Side-chain substitutions at the interface of a nanobody and a glutaredoxin family protein

The starting design is a 126-residue nanobody (VHH) that sits with all three CDR loops against a glutaredoxin family protein from Exiguobacterium. Every structure and binding effect described here is computed, and none is measured.

Target sequence: MKITVYTSENCTFCKLQKEFMLEKGLNYTNVNIYESKEKFDAFKSEDGIGTPLTIVEKDNGEKVKIHGFNLLEIEKQLQLSDNN

Starting design: EVQLQASGGGLVQAGGSLRLSCAASGRTFGLVLRAWFRQAPGKEREFVTAIFSNGKFTSYTDSVKGRFTISRDNAKNTVYLEMNSLKPEDTAVYYCATMQGGFDGRYYRPEEYEYWGQGTQVTVSS

A model of the two together, with the target as the first chain:
Amino acid sequence: MKITVYTSENCTFCKLQKEFMLEKGLNYTNVNIYESKEKFDAFKSEDGIGTPLTIVEKDNGEKVKIHGFNLLEIEKQLQLSDNN
Amino acid sequence: EVQLQASGGGLVQAGGSLRLSCAASGRTFGLVLRAWFRQAPGKEREFVTAIFSNGKFTSYTDSVKGRFTISRDNAKNTVYLEMNSLKPEDTAVYYCATMQGGFDGRYYRPEEYEYWGQGTQVTVSS
């Protein structure tokens, strides 16, 4: 499972999502959408409309997009109720 | 279903203080912030302040910075707004609101909020 989080600077919901991901021990790639044209274009290619945007690429090839900071959707898509 | 109950409004003289409360009940898991909006007569509802779900991050509109303080009591699922140095321009109905998910830069917009409390009147006389 590969997780990418598109963020921007001074984004409070992005900070909240990063804190949540760390608390849950989830590895992810952070992409700051304003660091380069390439990163902004990647965000738009994923239909980005605002930050944060979370892209989950599951091992079965399924791809899920979570728009905004939404705890219920993050827990559902990442199966966080599955307690090891 | 989430229910929000705002209270603590009243009439005060300019320079006075009030403390508003916003209690949440129902299915409160997943709510990402608690915000206060206000609406003066003939005006649109405007953002005042918010406290985010971690209880640490806050946001204030410029006109209330240094005068208003938002805080959260997690055990009571209640958010407080301490309003000091009140001015006649602070006169409004104050509304408590929340949402399950949000984008940065959009939580200032009332249309982004899913749940609203009934308002509580704050009147500041000159």
């Amino acid at each position: 499972m590969k997780i990418t989080v598109y963020t921007s600077e001074n984004c409070t919901f992005c900070k909240l999502q990063k804190e949540f991901m760390l608390e849950k021990g989830l590895n992810y790639t952070n992409v700051n959408i304003y660091e380069s044209k390439e990163k902004f274009d990647a965000f738009k290619s994923e239909d980005g409309i605002g930050t944060p945007l979370t892209i989950v690429e599951k091992d079965n090839g399924e791809k899920v997009k979570i728009h905004g900071f939404n705890l219920l959707e993050i827990e559902k898509q990442l199966q966080l109720s599955d307690n090891n | 279903e989430v229910q929000l109950q705002a209270s603590g409004g009243g009439l005060v003289q300019a320079g006075g203080s009030l403390r508003l409360s916003c209690a949440a009940s129902g299915r409160t898991f997943g709510l990402v912030l608690r915000a206060w909006f206000r609406q003066a007569p003939g005006k649109e509802r405007e953002f005042v302040t918010a406290i985010f779900s971690n209880g640490k991050f806050t946001s204030y509109t410029d006109s209330v910075k240094g005068r208003f303080t938002i805080s959260r009591d997690n055990a009571k699922n209640t958010v407080y707004l301490e309003m000091n140095s009140l001015k006649p321009e602070d006169t409004a109905v104050y509304y408590c609101a929340t949402m399950q998910g949000g984008f940065d830069g959009r939580y200032y917009r009332p249309e982004e909020y899913e749940y609203w409390g009934q308002g509580t009147q704050v009147t500041v006389s000159s």

Numbering is sequential along each chain and follows no antibody scheme. CDR1 lies against target F13, F69, L72 and E75, while CDR2 covers the helix bearing target T12, F13, K15, L16 and E19. CDR3 reaches the target's loops, resting binder F103 on I49, G50, H67 and G68 and hydrogen bonding to the nearby backbone. Mutations are always in the binder, and each mutant is made from and compared with the working design, the best so far.

The first mutant, V32L, lengthens a CDR1 valine that rests on target F13 and F69. Predicted binding is reduced. The mutant cannot be placed reliably, so its contacts are unknown, but leucine may be too bulky for the space beside these rings.

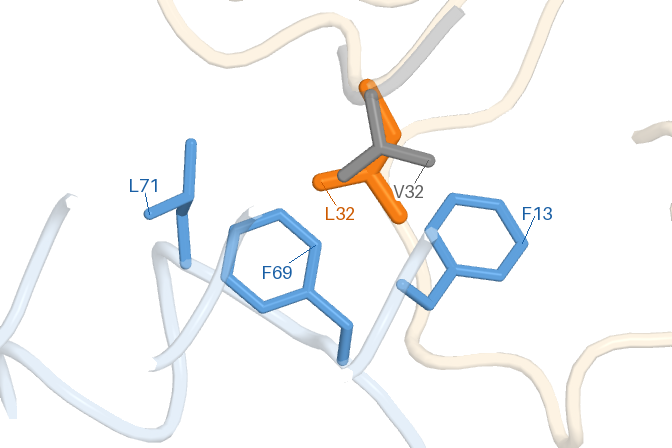
V32L overlaid on the earlier pose, with the old side chain gray, the new one orange and target F13, F69 and L71 blue. Here and below, any dashes link polar atoms that lie close in one sampled model; the text counts only contacts that most of the models share.

In CDR2, F57R replaces a ring lying along target T12, K15, L16 and E19. This reduces predicted binding, and no dependable pose emerges. Although arginine could in principle pair with E19, it probably covers the helix less well than a ring.

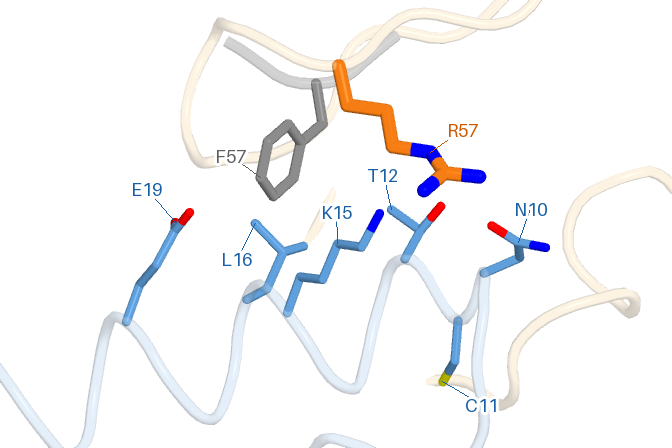
F57R beside target T12, K15, L16 and E19.

Q100M changes a CDR3 glutamine in contact with target L72. Predicted binding is improved, and the mutation enters the working design. Methionine only grazes target F69, N70, L71 and L72, so the contacts do not explain the gain.

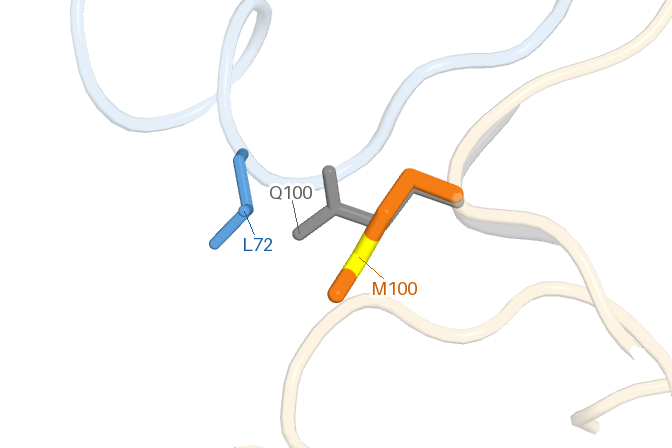
Q100M beside target L72.

D104I alters a CDR3 aspartate that touches target C11, hydrogen bonds to the backbone of T12 and pairs its own backbone with that of T51. Predicted binding is greatly reduced. The pose is uncertain, but a hydrocarbon side chain cannot accept hydrogen bonds, which plausibly matters here at the start of a target helix.

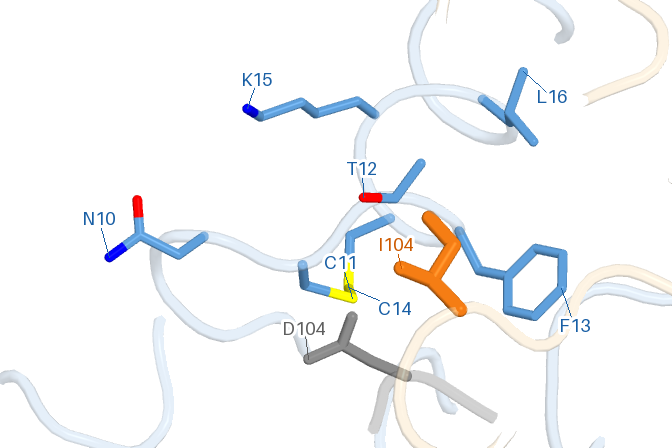
D104I overlaid on the earlier pose, near target N10, C11, T12 and F13.

The CDR2 mutation F52V shortens a side chain that spans target T12, F13 and L16. The result is a large reduction in predicted binding, with no trustworthy placement. Valine remains hydrophobic but is probably too small to cover this patch.

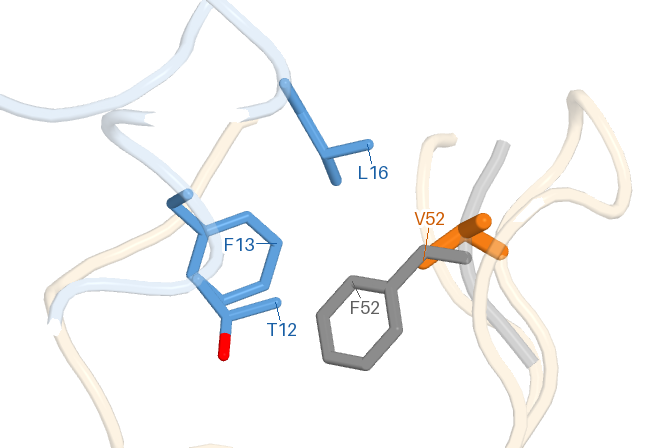
F52V beside target T12, F13 and L16.

F29W enlarges the CDR1 ring that leans on target L72 and E75. Predicted binding is reduced. Tryptophan keeps both neighbours and also reaches target L71, so the contacts offer no clear reason; touching more of the target need not help.

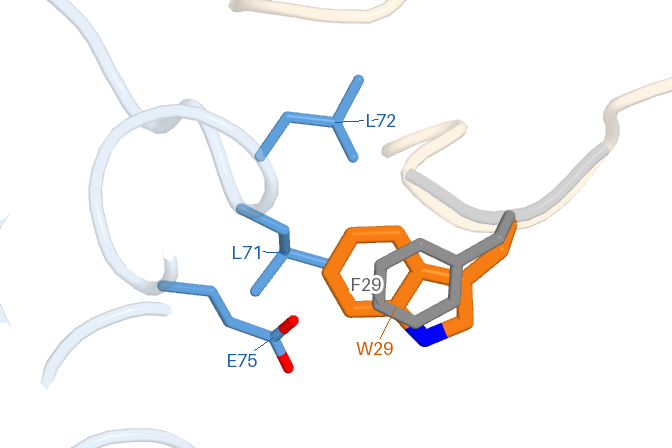
F29W beside target L71, L72 and E75.

G102R puts a long, charged side chain on a CDR3 glycine whose backbone hydrogen bonds to that of target F69. Predicted binding is sharply reduced, and the complex is poorly defined. Glycine may permit a close approach or a loop shape that other residues disfavor.

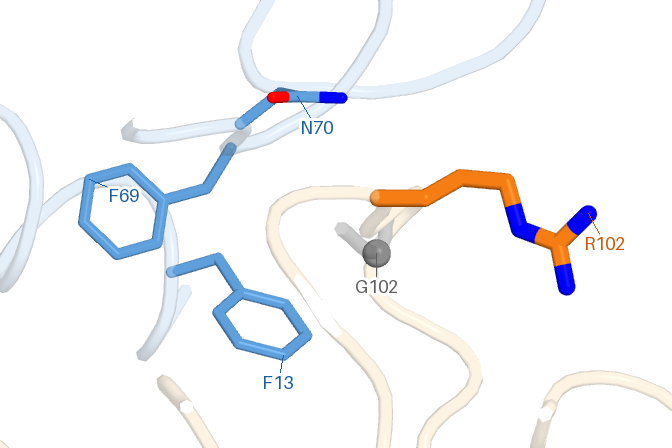
G102R overlaid on the earlier pose, near target F13, F69 and N70.

N54H replaces a CDR2 asparagine that lies against target L16 and hydrogen bonds to E19. The mutation greatly reduces predicted binding. No new contacts can be assigned with confidence, but the larger histidine ring may be unable to reproduce the amide's bonding geometry.

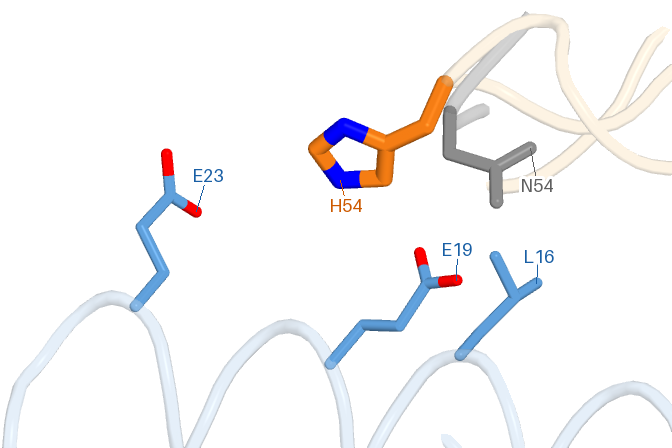
N54H overlaid on the earlier pose, near target L16, E19 and E23.

V32N introduces an amide where the CDR1 valine meets target F13 and F69. Predicted binding is strongly reduced, and the pose is unreliable. Together with V32L, this suggests that the aromatic patch prefers a partner that is both compact and nonpolar.

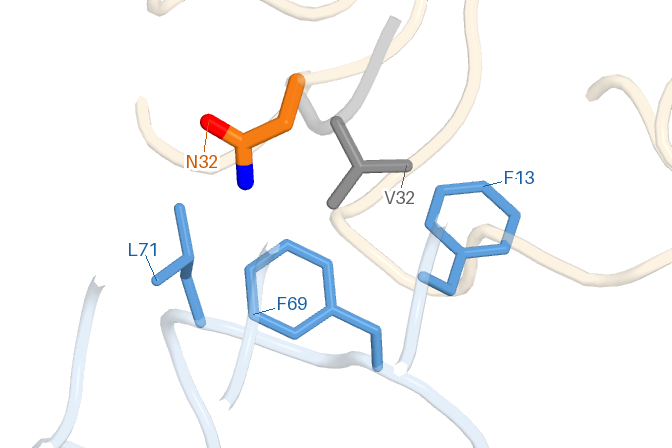
V32N overlaid on the earlier pose, near target F13, F69 and L71.

D104L returns to the aspartate that engages target C11, T12 and T51. A large reduction in predicted binding follows, without a convincing pose. Leucine branches differently from isoleucine yet fares similarly, which points to loss of the carboxylate as the likely cause.

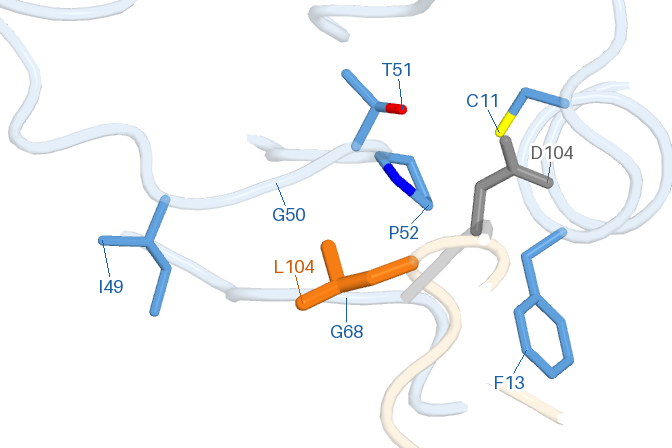
D104L overlaid on the earlier pose, near target C11, F13, T51 and P52.

F57Y adds a hydroxyl to the CDR2 ring, which in the working design contacts target T12, K15 and L16. Predicted binding is improved, and Y57 is carried forward with M100. Tyrosine retains those contacts while also lying against target E19 and hydrogen bonding to it. The gain probably comes from supplying a donor to this carboxylate without giving up the ring.

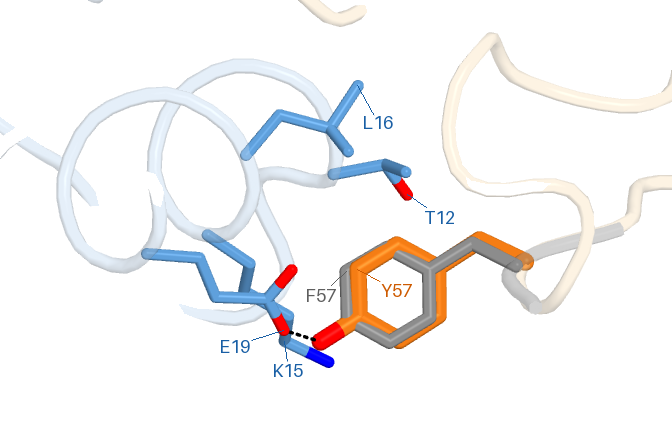
F57Y beside target T12, K15, L16 and E19.

G102R now recurs with Y57 present, again replacing the glycine bonded to the backbone of target F69. Predicted binding is once more greatly reduced, and the placement is uncertain. The change in CDR2 apparently does nothing to ease the constraint on CDR3.

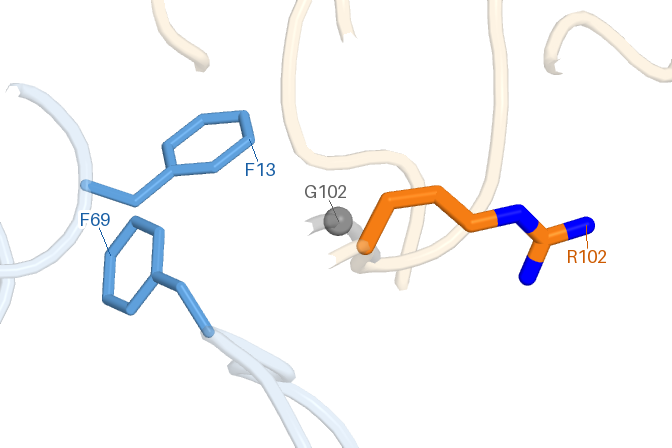
G102R beside target F13 and F69.

L33M/G102L/R106V alters a CDR1 leucine touching target F13, the CDR3 glycine paired with target F69, and a CDR3 arginine that hydrogen bonds to the backbone of target I49. Together they greatly reduce predicted binding and leave no credible pose. Loss of the glycine is a reasonable suspect given G102R, but the three effects cannot be separated.

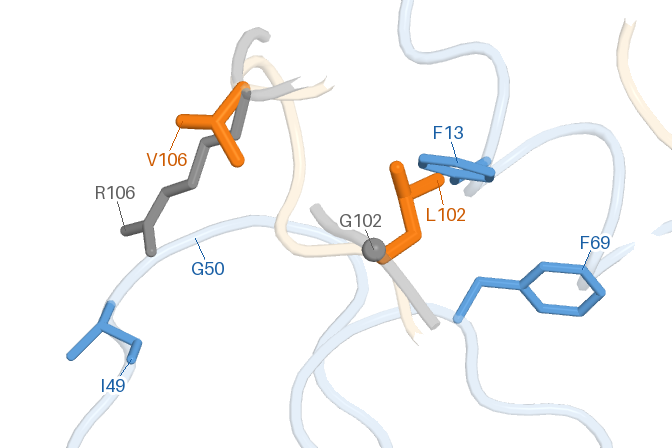
G102L and R106V overlaid on the earlier pose, near target F13, I49, G50 and F69.

D104V places a small branched side chain where aspartate meets target C11 and the backbone of T12 and T51. Predicted binding is severely reduced, and the new contacts cannot be established. Because valine is close to aspartate in size, lost polarity explains the results at this position better than added bulk does.

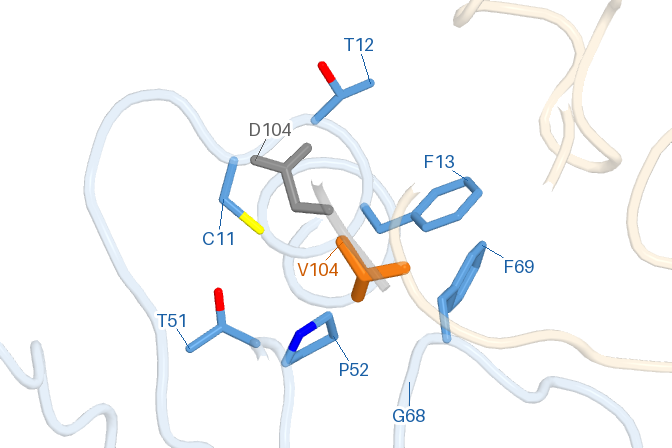
D104V beside target C11, T12, F13 and T51.

G102M substitutes a flexible, uncharged residue for the glycine paired with target F69. Predicted binding is greatly reduced. Yet the backbone hydrogen bond survives, methionine reaches target F13, and binder F103 gains contact with target T51. These contacts do not account for the loss, which may instead reflect strain in a loop suited to glycine.

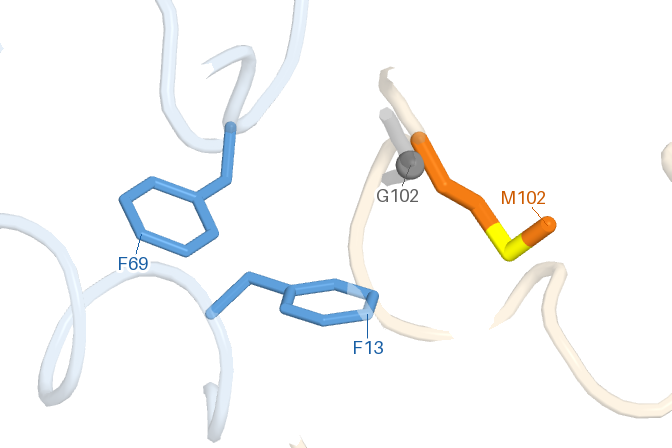
G102M beside target F13 and F69.

F52H exchanges the CDR2 ring over target T12, F13 and L16 for a smaller, more polar one. This strongly reduces predicted binding, and no pose is well supported. Read alongside F52V, it suggests that the site needs both the breadth and the hydrophobicity of phenylalanine.

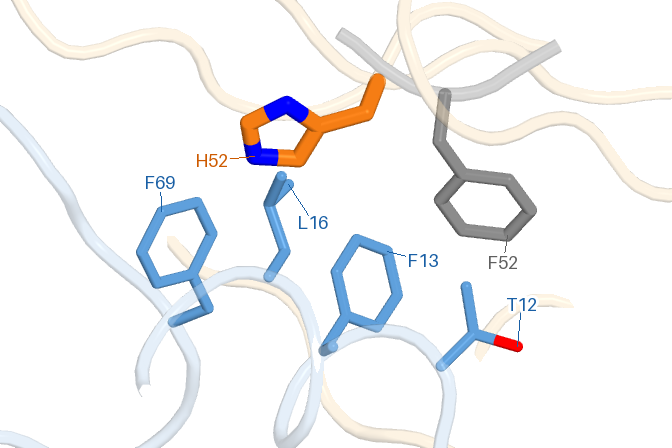
F52H beside target T12, F13, L16 and F69.

Y57M replaces the tyrosine that lies along target T12, K15, L16 and E19 and hydrogen bonds to the last of these. Predicted binding is sharply reduced. Methionine still touches T12, K15 and L16 but loses E19 entirely. Both the missing hydroxyl and the missing flat ring probably contribute.

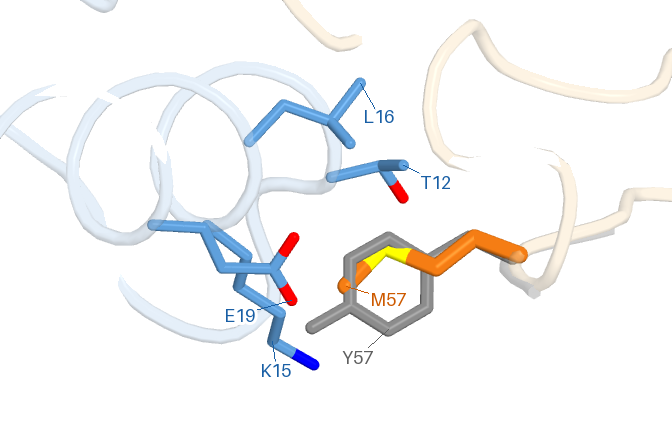
Y57M beside target T12, K15, L16 and E19.

G101N adds an amide side chain to a CDR3 glycine that only brushes target F69 and N70. Predicted binding is improved, and N101 joins M100 and Y57 in the working design. Asparagine hydrogen bonds to the backbone of target H67 and F69. This anchoring appears to outweigh the accompanying loss of the bond between binder D104 and target T12.

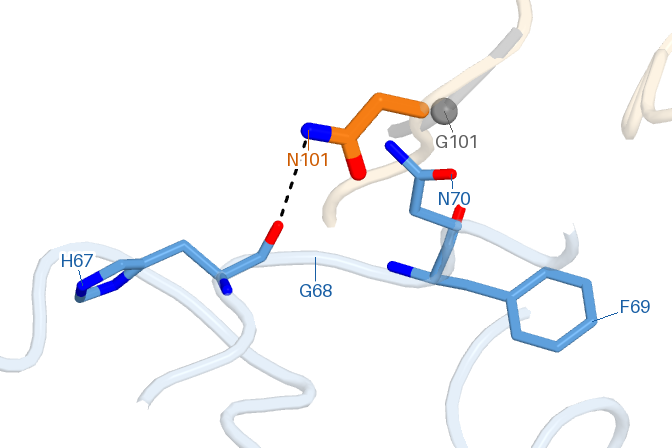
G101N beside target H67, G68, F69 and N70.

R34M/M100T/E112D changes the methionine that skims target F69, N70, L71 and L72, along with R34 in CDR1 and E112 in CDR3, neither of which contacts the target consistently. The combination improves predicted binding, and all three mutations are kept. Threonine lightly touches target F69, N70 and L71, binder M34 and D112 make no lasting contact, and binder Y107 no longer rests on target F13. The contacts leave the gain unexplained, and no single mutation can be credited.

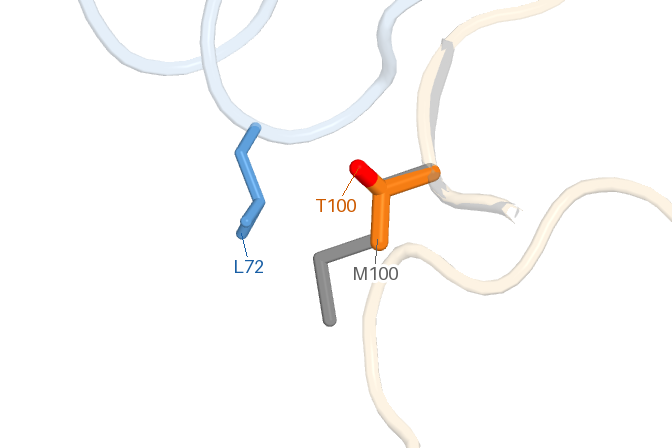
M100T beside target L72.

The best design overall is therefore R34M/F57Y/Q100T/G101N/E112D, with greatly improved predicted binding over the start and a confidently modelled interface.

Final design: EVQLQASGGGLVQAGGSLRLSCAASGRTFGLVLMAWFRQAPGKEREFVTAIFSNGKYTSYTDSVKGRFTISRDNAKNTVYLEMNSLKPEDTAVYYCATMTNGFDGRYYRPEDYEYWGQGTQVTVSS

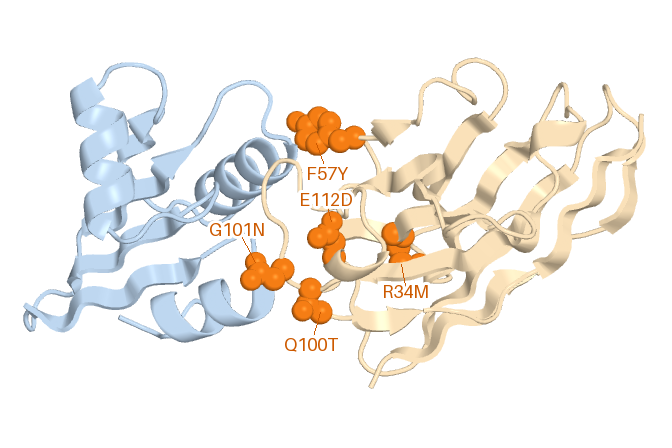
The final complex, with the target pale blue, the binder pale orange and side chains that differ from the start as orange spheres.

Against this target, the predictions favor a binder that covers the helix around target F13 and L16 with nonpolar surface and offers hydrogen bond donors to target E19. In the binder, this means a broad hydrophobic ring at 52, tyrosine at 57, asparagine at 54 and a compact valine at 32. Phenylalanine is preferred to tryptophan at 29, beside target L72 and E75.

Along the target's loops, the predictions favor hydrogen bonds to the backbone. Binder N101 and G102 engage the stretch from target H67 to F69, while binder D104 pairs with the backbone of target T51 and, in the final model, also bonds to target S8. Binder L33, F103 and R106 complete the interface, although none is varied alone. Position 100 makes little contact and accepts change. The substitutions to avoid, on these predictions, are a large side chain at 102, a hydrophobic one at 104, a smaller or more polar one at 52, histidine at 54, a longer or polar one at 32, and removal of the ring at 57.